The starting design was a 65-residue minibinder, with two helices and a connecting loop set against gamma-D-glutamyl-L-diamino acid endopeptidase 1 from Bacillaceae.

Target: MKIYARTGDSLWYYSQIFSLPLQLVFDANNSVTPTKLQTGMIVEIPCYKLDHYQLKEGDTLWGISRSFQMPLDRLILVNQSVNPIKLSVGDCILIPTRLSELHSSNNPITK

Starting binder: SEAIKEFVDDFVEEQVEIVRQRKEELKKLLEEGGDMSAKDADEHYSEIETMRRSNKGELVDFLAQ

Here is the predicted structure of the unmutated complex.
């Protein structure tokens, strides 16, 4: 999965926002130091797929991020081509899903 | 090792400051649009700040290898 680096972001930040080990993110982007990125460069985020989600009446990016249990900034990063002030019912956004979610959580507090 | 820990502490605080600046820009935008309350924005960016600080040890270990 590819994103564009924002001013001030780092591979370290992306490892935290995508809940990935830093080594894994660095190995996918090994021409870059983990603490400094050039704005606008393409960054590879491993172990994620993108699903389509069609906006419904009353949806907001914040509400969607809570519904999918992810940080809002993760959702923003994969939807950088979307104009957030022009989102309408029926428009599509991308939902990042970690491929490693094939195994159950080691902390089943919900029981 | 102490030099790496000091670098990481300074770096993480710089990253947290960038997040805070984005939060303030987002709050101003949302006051007009209503897509996200100021309280919800505060909660979101507080989670991000906590994540960055709680995992500093990983960055220290990475840079030390």
């Amino acid at each position: 999965m590819k994103i564009y680096a924002r001013t001030g972001d780092s591979l370290w930040y992306y490892s935290q926002i995508f809940s990935l080990p830093l080594q894994l993110v660095f190995d996918a982007n090994n021409s870059v130091t983990p603490t400094k990125l050039q704005t606008g460069m393409i960054v590879e985020i491993p172990c994620y797929k993108l699903d389509h989600y069609q906006l419904k009446e009353g949806d907001t990016l914040w509400g969607i991020s809570r519904s999918f249990q992810m940080p809002l900034d993760r959702l923003i990063l994969v939807n950088q081509s979307v104009n957030p002030i022009k989102l309408s019912v029926g428009d599509c956004i991308l939902i990042p899903t970690r491929l490693s979610e094939l195994h159950s959580s080691n902390n089943p507090i919900t029981k | 090792s102490e030099a790496i820990k000091e670098f990481v502490d300074d770096f993480v605080e710089e990253q947290v400051e960038i997040v805070r600046q984005r939060k303030e820009e987002l709050k101003k935008l949302l006051e007009e649009g209503g897509d996200m309350s100021a309280k919800d924005a505060d909660e979101h960016y507080s989670e991000i700040e906590t994540m960055r600080r709680s995992n500093k040890g990983e960055l220290v270990d990475f840079l030390a290898q």

All structures and binding effects described here came from prediction, not from laboratory experiments.

Binder F11 and L59 packed against target W12 and T35, and binder F62 lay among target L22, Q23, F26 and P34. Binder Q15, I18 and R22 followed the target loop from R6 to S10, while binder M36, D40 and H44 met target W62. This design was the first reference, and each mutant was built on and compared with the reference, the best design so far.

## Mutant 1: F11L, D35Y, M51L

In this variant, predicted binding was about as strong as in the reference. Binder L11 kept target T35 but lost S10 and W12. Binder Y35 gained packing on target T60 and I85 and a hydrogen bond to the I85 backbone, while binder L51 settled against target W12, Y13 and Q16. Gains and losses may have cancelled, and the reference stayed.

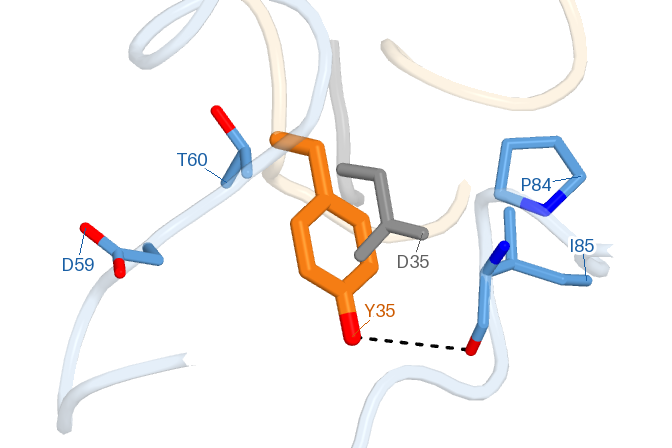
D35Y near target T60, P84 and I85, with the old side chain gray, the new one orange and target residues blue. Only one of the repeated predictions is pictured each time, with dashes for its possible hydrogen bonds; the text follows the consensus of the predictions, so the two can differ.

## Mutant 2: N55D

The N55D mutant looked like a wash in the prediction and was not kept. Binder N55 had packed on target W12 and Q16 and hydrogen-bonded to Q16, whereas aspartate made no steady contact. Those interactions appeared dispensable.

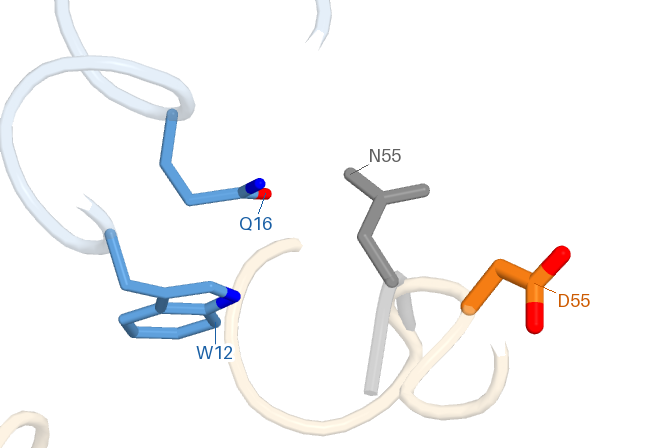
N55D beside target W12 and Q16.

## Mutant 3: F11D

With F11D, the complex was predicted to form less readily, and no reliable pose emerged. Binder F11 had covered target S10, W12 and T35. A small, charged carboxylate was probably a poor replacement for a nonpolar ring beside tryptophan.

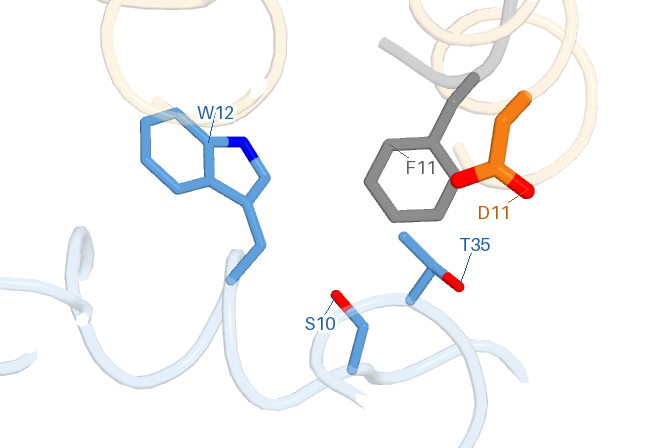
F11D beside target S10, W12 and T35.

## Mutant 4: F11K, K56V, E58I, F62Y

Once these substitutions were made, predicted recognition of the target deteriorated sharply, leaving the pose uncertain. Binder F11 became charged, and F62 gained a hydroxyl where it had met target L22 and F26. Binder E58 gave up the carboxylate that had hydrogen-bonded to the target L22 backbone, while K56 had only grazed target W12. No single substitution could be blamed.

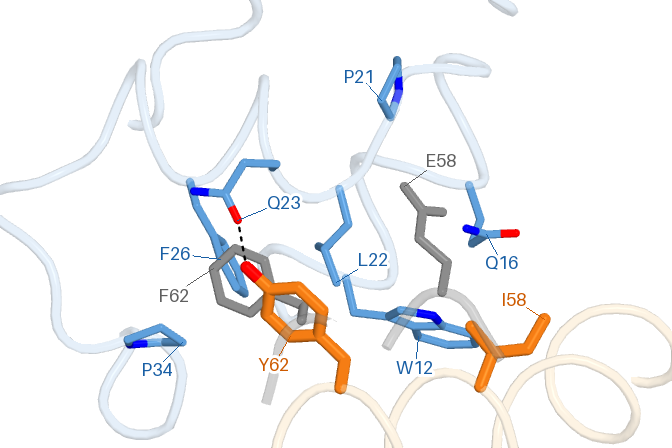
F62Y and E58I near target W12, L22, Q23, F26 and P34.

## Mutant 5: R52F, K56Y, E58D, F62S

Introducing this set gave much looser predicted binding and no dependable pose. Serine could hardly fill the space of binder F62, and aspartate shortened the reach of binder E58 toward target L22. Either might have mattered, and the effects of the new rings at binder 52 and 56, near target Y13 and W12, could not be separated.

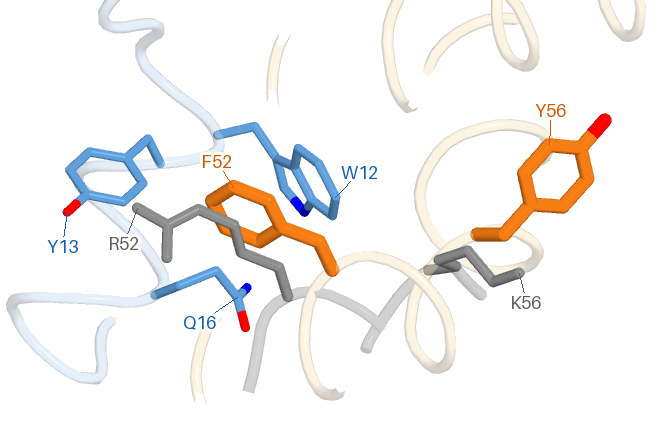
R52F and K56Y near target W12, Y13 and Q16.

## Mutant 6: R22M, R52S, L59R

This combination was predicted to be highly detrimental to binding, and its placement was unresolved. Methionine could not keep the salt bridge from binder R22 to target D9, and serine had little reach toward target Y13. L59R put a charge where leucine had packed on target W12 and T35, another plausible cost.

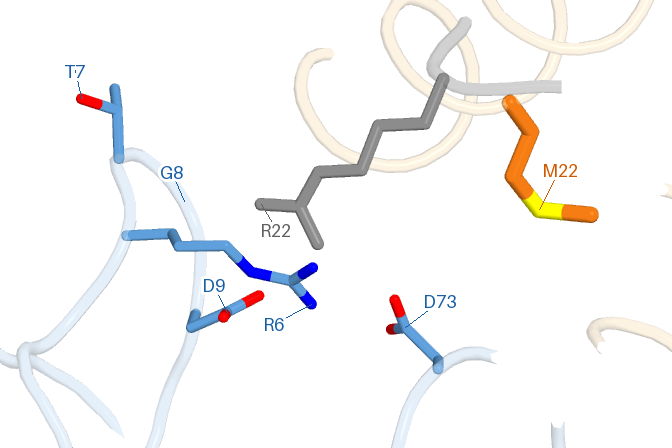
R22M, laid onto the earlier design's pose, near target R6, T7, D9 and D73.

## Mutant 7: I18S, K56L, L59M

In this variant, modelled binding was far weaker than in the reference, with no trustworthy pose. I18S removed the bulk that had rested on target G8, and the other substitutions altered the binder's surface near target W12. Although L59M was chemically mild, its share of the loss was unknown.

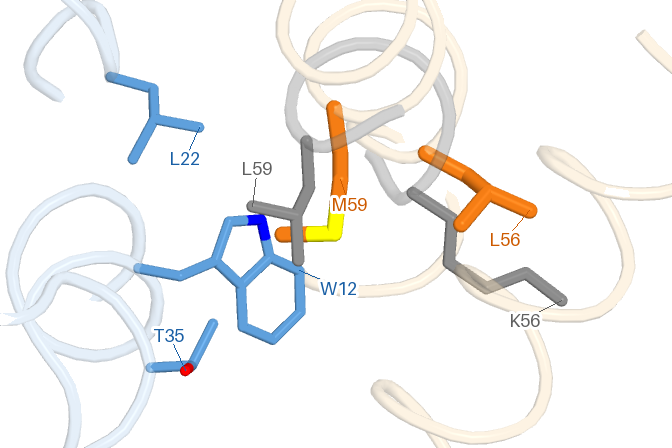
L59M and K56L near target W12, L22 and T35.

## Mutant 8: F11Y, K56R, L59D, Q65R

This mutant looked like a large step backward in the prediction and could not be placed reliably. Binder F11 and L59, both partners of target W12 and T35, became more polar, and binder Q65, which had hydrogen-bonded to target Q23, became charged. Aspartate on the nonpolar patch was a plausible but unproven cause.

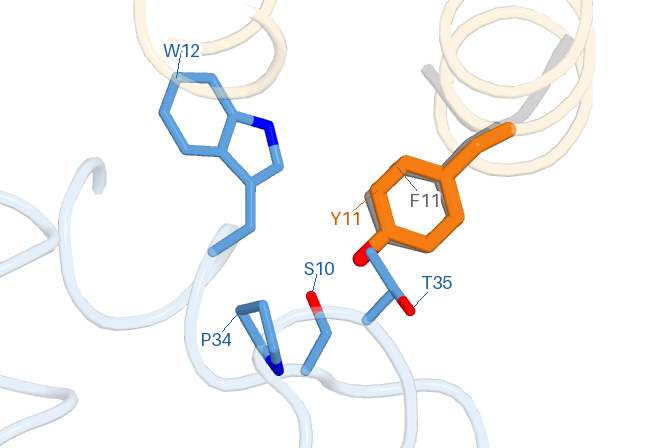
F11Y, laid onto the earlier design's pose, near target S10, W12, P34 and T35.

## Mutant 9: K23M, K39E, H44D

With these substitutions, the complex was predicted to form more readily, and the mutant became the reference. Binder M23 packed on target L72 and D73, where lysine had made no steady contact. Binder D44 lost histidine's contacts with target W62 and P71 to D73, and position 39 stayed out of contact.

Elsewhere, binder R22 gained a salt bridge to target D73 and binder L26 reached target I76, while binder R52 left target Y13. Closer engagement of helix 1 may have outweighed the losses.

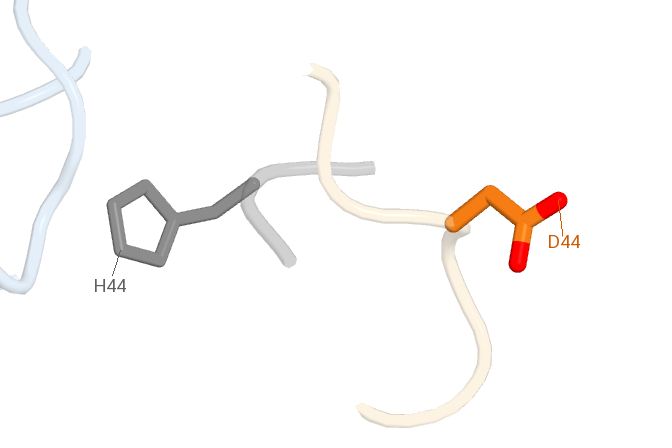
H44D, with the old binder laid onto the new pose and no target residue close enough to be drawn.

## Mutant 10: L26F

After L26F, predicted recognition continued essentially unaltered, so leucine stayed. The binder's new ring kept target L72, I76 and P84 and added L61. This nonpolar patch seemed to accept extra bulk without rewarding it.

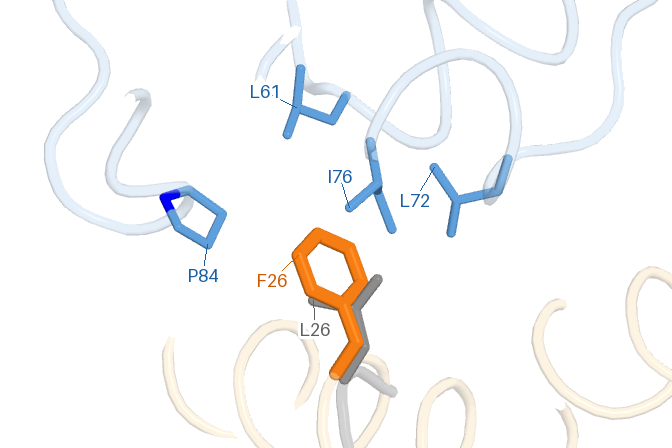
L26F among target L61, L72, I76 and P84.

## Mutant 11: R22K, E47Q, E58P

Introducing these substitutions gave much looser predicted binding. Binder K22 kept the salt bridge to target D9 but not to D73, and binder Q47 still packed on target P71. Binder P58 touched target L22 but lost the hydrogen bond to its backbone. Proline may also have distorted helix 2, since it lacks the backbone NH that helical hydrogen bonding uses.

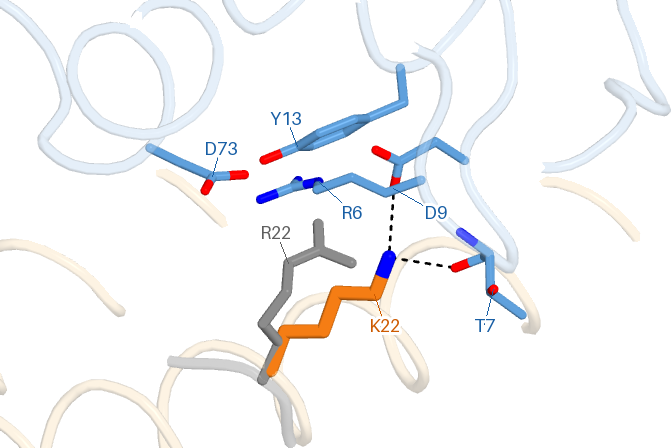
R22K near target R6, T7, D9 and D73.

## Mutant 12: F11R, I18E, M51L

This set was predicted to be strongly detrimental, and no credible pose was found. Charges replaced binder F11, by target W12, and binder I18, on target G8. These seemed likelier causes than M51L, also beside target W12, which had appeared in the neutral mutant 1.

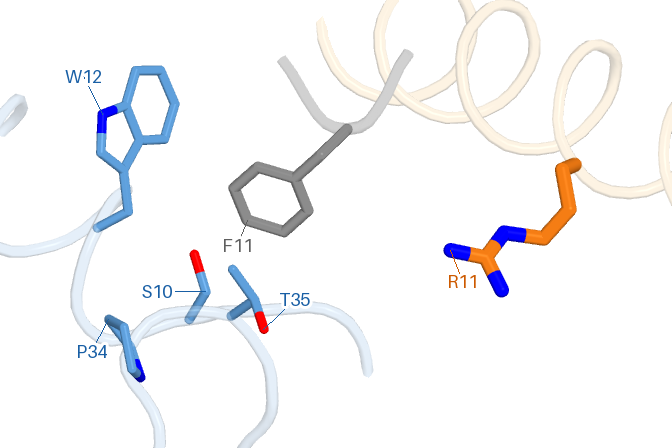
F11R, laid onto the earlier design's pose, near target S10, W12, P34 and T35.

## Mutant 13: R52L

In the R52L variant, predicted binding was far stronger, and it became the reference. Binder R52 had been making no steady contact, whereas leucine packed on target W12, Y13 and Q16. A compact nonpolar side chain probably covered these aromatic rings without the cost of burying a charge. Binder D44 also gained a hydrogen bond to the target L72 backbone, and binder I48 packed on target I17.

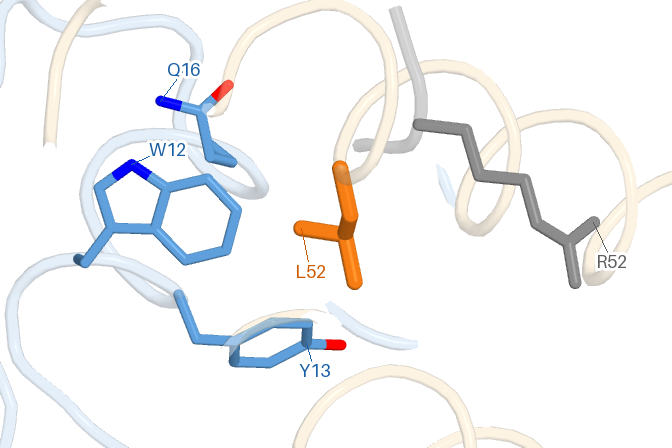
R52L against target W12, Y13 and Q16.

## Mutant 14: V19A, K27L, L30M, D35L

This mutant looked like an improvement in the prediction and became the reference. Binder L35 kept target T60 and added I85, while binder M30 stayed on target P84. Binder A19 lost valine's contact with target Y13, and position 27 made no steady contact before or after. Nonpolar packing on target I85 may have helped, though no substitution was isolated.

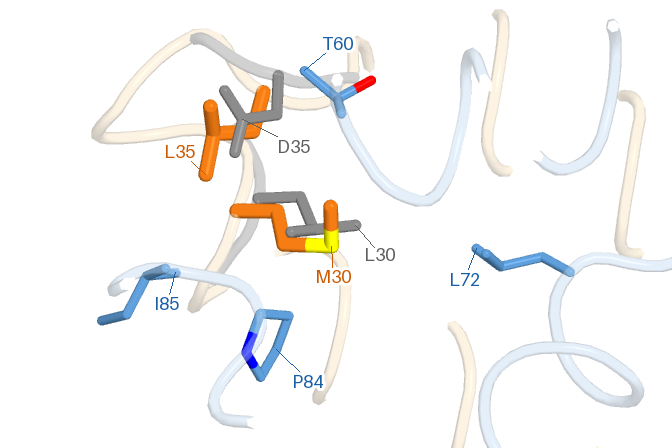
D35L and L30M near target T60, L72, P84 and I85.

## Mutant 15: Q15M

With Q15M, the complex was predicted to form about as readily, and glutamine was kept. Binder Q15 had packed on target W12 and hydrogen-bonded to target S10 and the G8 backbone. Methionine instead packed on target Y13, apparently an even exchange.

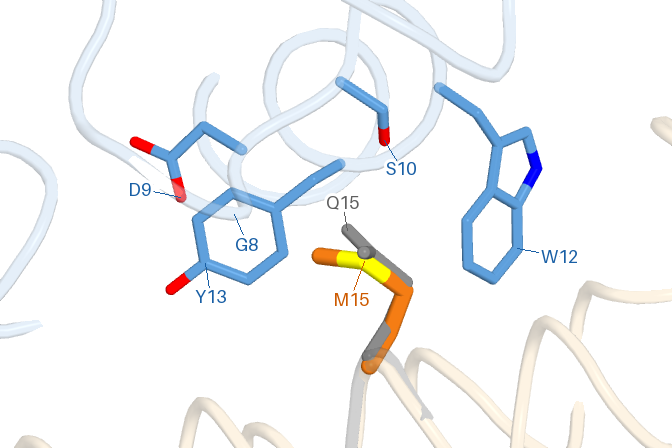
Q15M near target G8, S10, W12 and Y13.

## Mutant 16: F11L, L35Q, D44V

Once these substitutions were made, predicted recognition deteriorated, and the reference stayed. Binder L11 lost all of phenylalanine's contacts, and binder V44 kept target W62 but lost L72 and its backbone hydrogen bond. Binder Q35 retained its packing and added a hydrogen bond to the target P84 backbone, which apparently did not compensate.

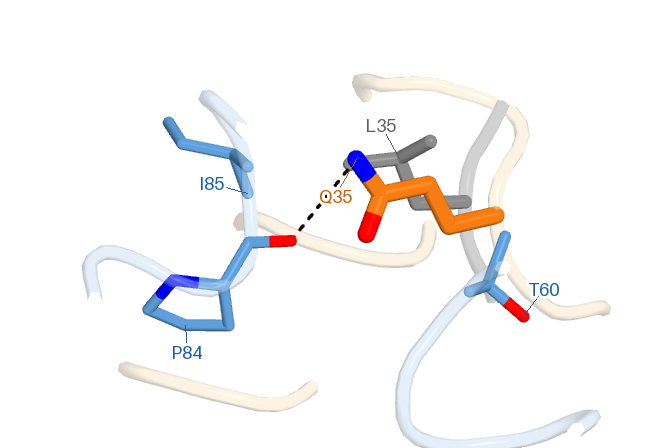
L35Q near target T60, P84 and I85.

## What the target favored

The best design was mutant 14, with a confidently modelled interface and far better predicted binding than the start. It carried V19A, K23M, K27L, L30M, D35L, K39E, H44D and R52L.

Final binder: SEAIKEFVDDFVEEQVEIARQRMEELLKLMEEGGLMSAEDADEDYSEIETMLRSNKGELVDFLAQ

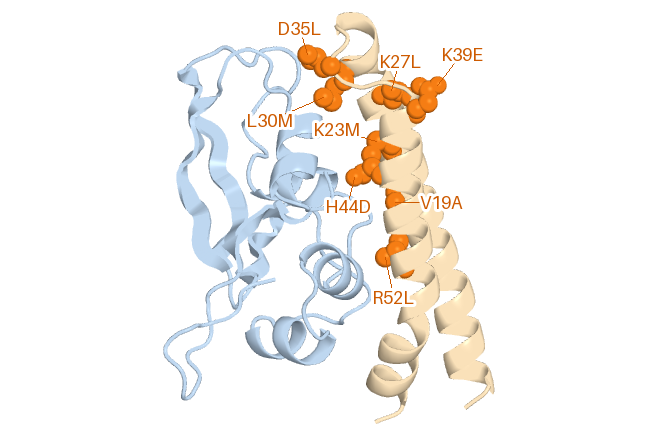
The final complex, with the target pale blue, the binder pale orange and side chains that differ from the start as orange spheres.

The predictions favored nonpolar cover around target W12 and Y13, most clearly leucine at binder 52, supported by F11 and L59. Binder I18 on target G8 and F62 by target L22 and F26 also seemed worth keeping, though they were changed only in combinations. Across target L72, I76, P84 and I85, the favored design used medium-sized nonpolar side chains at binder 26, 30 and 35.

Its polar contacts included binder R22 bridging target D9 and D73, and binder D44 and E58 reaching the backbone of target L72 and L22, respectively. Binder 15 and 55 tolerated the loss of their hydrogen bonds, and a ring at 26 added no predicted benefit. The predictions argued against charge at binder 11 and, less directly, against charge at 59, small or charged residues at 18, serine at 62 and proline at 58.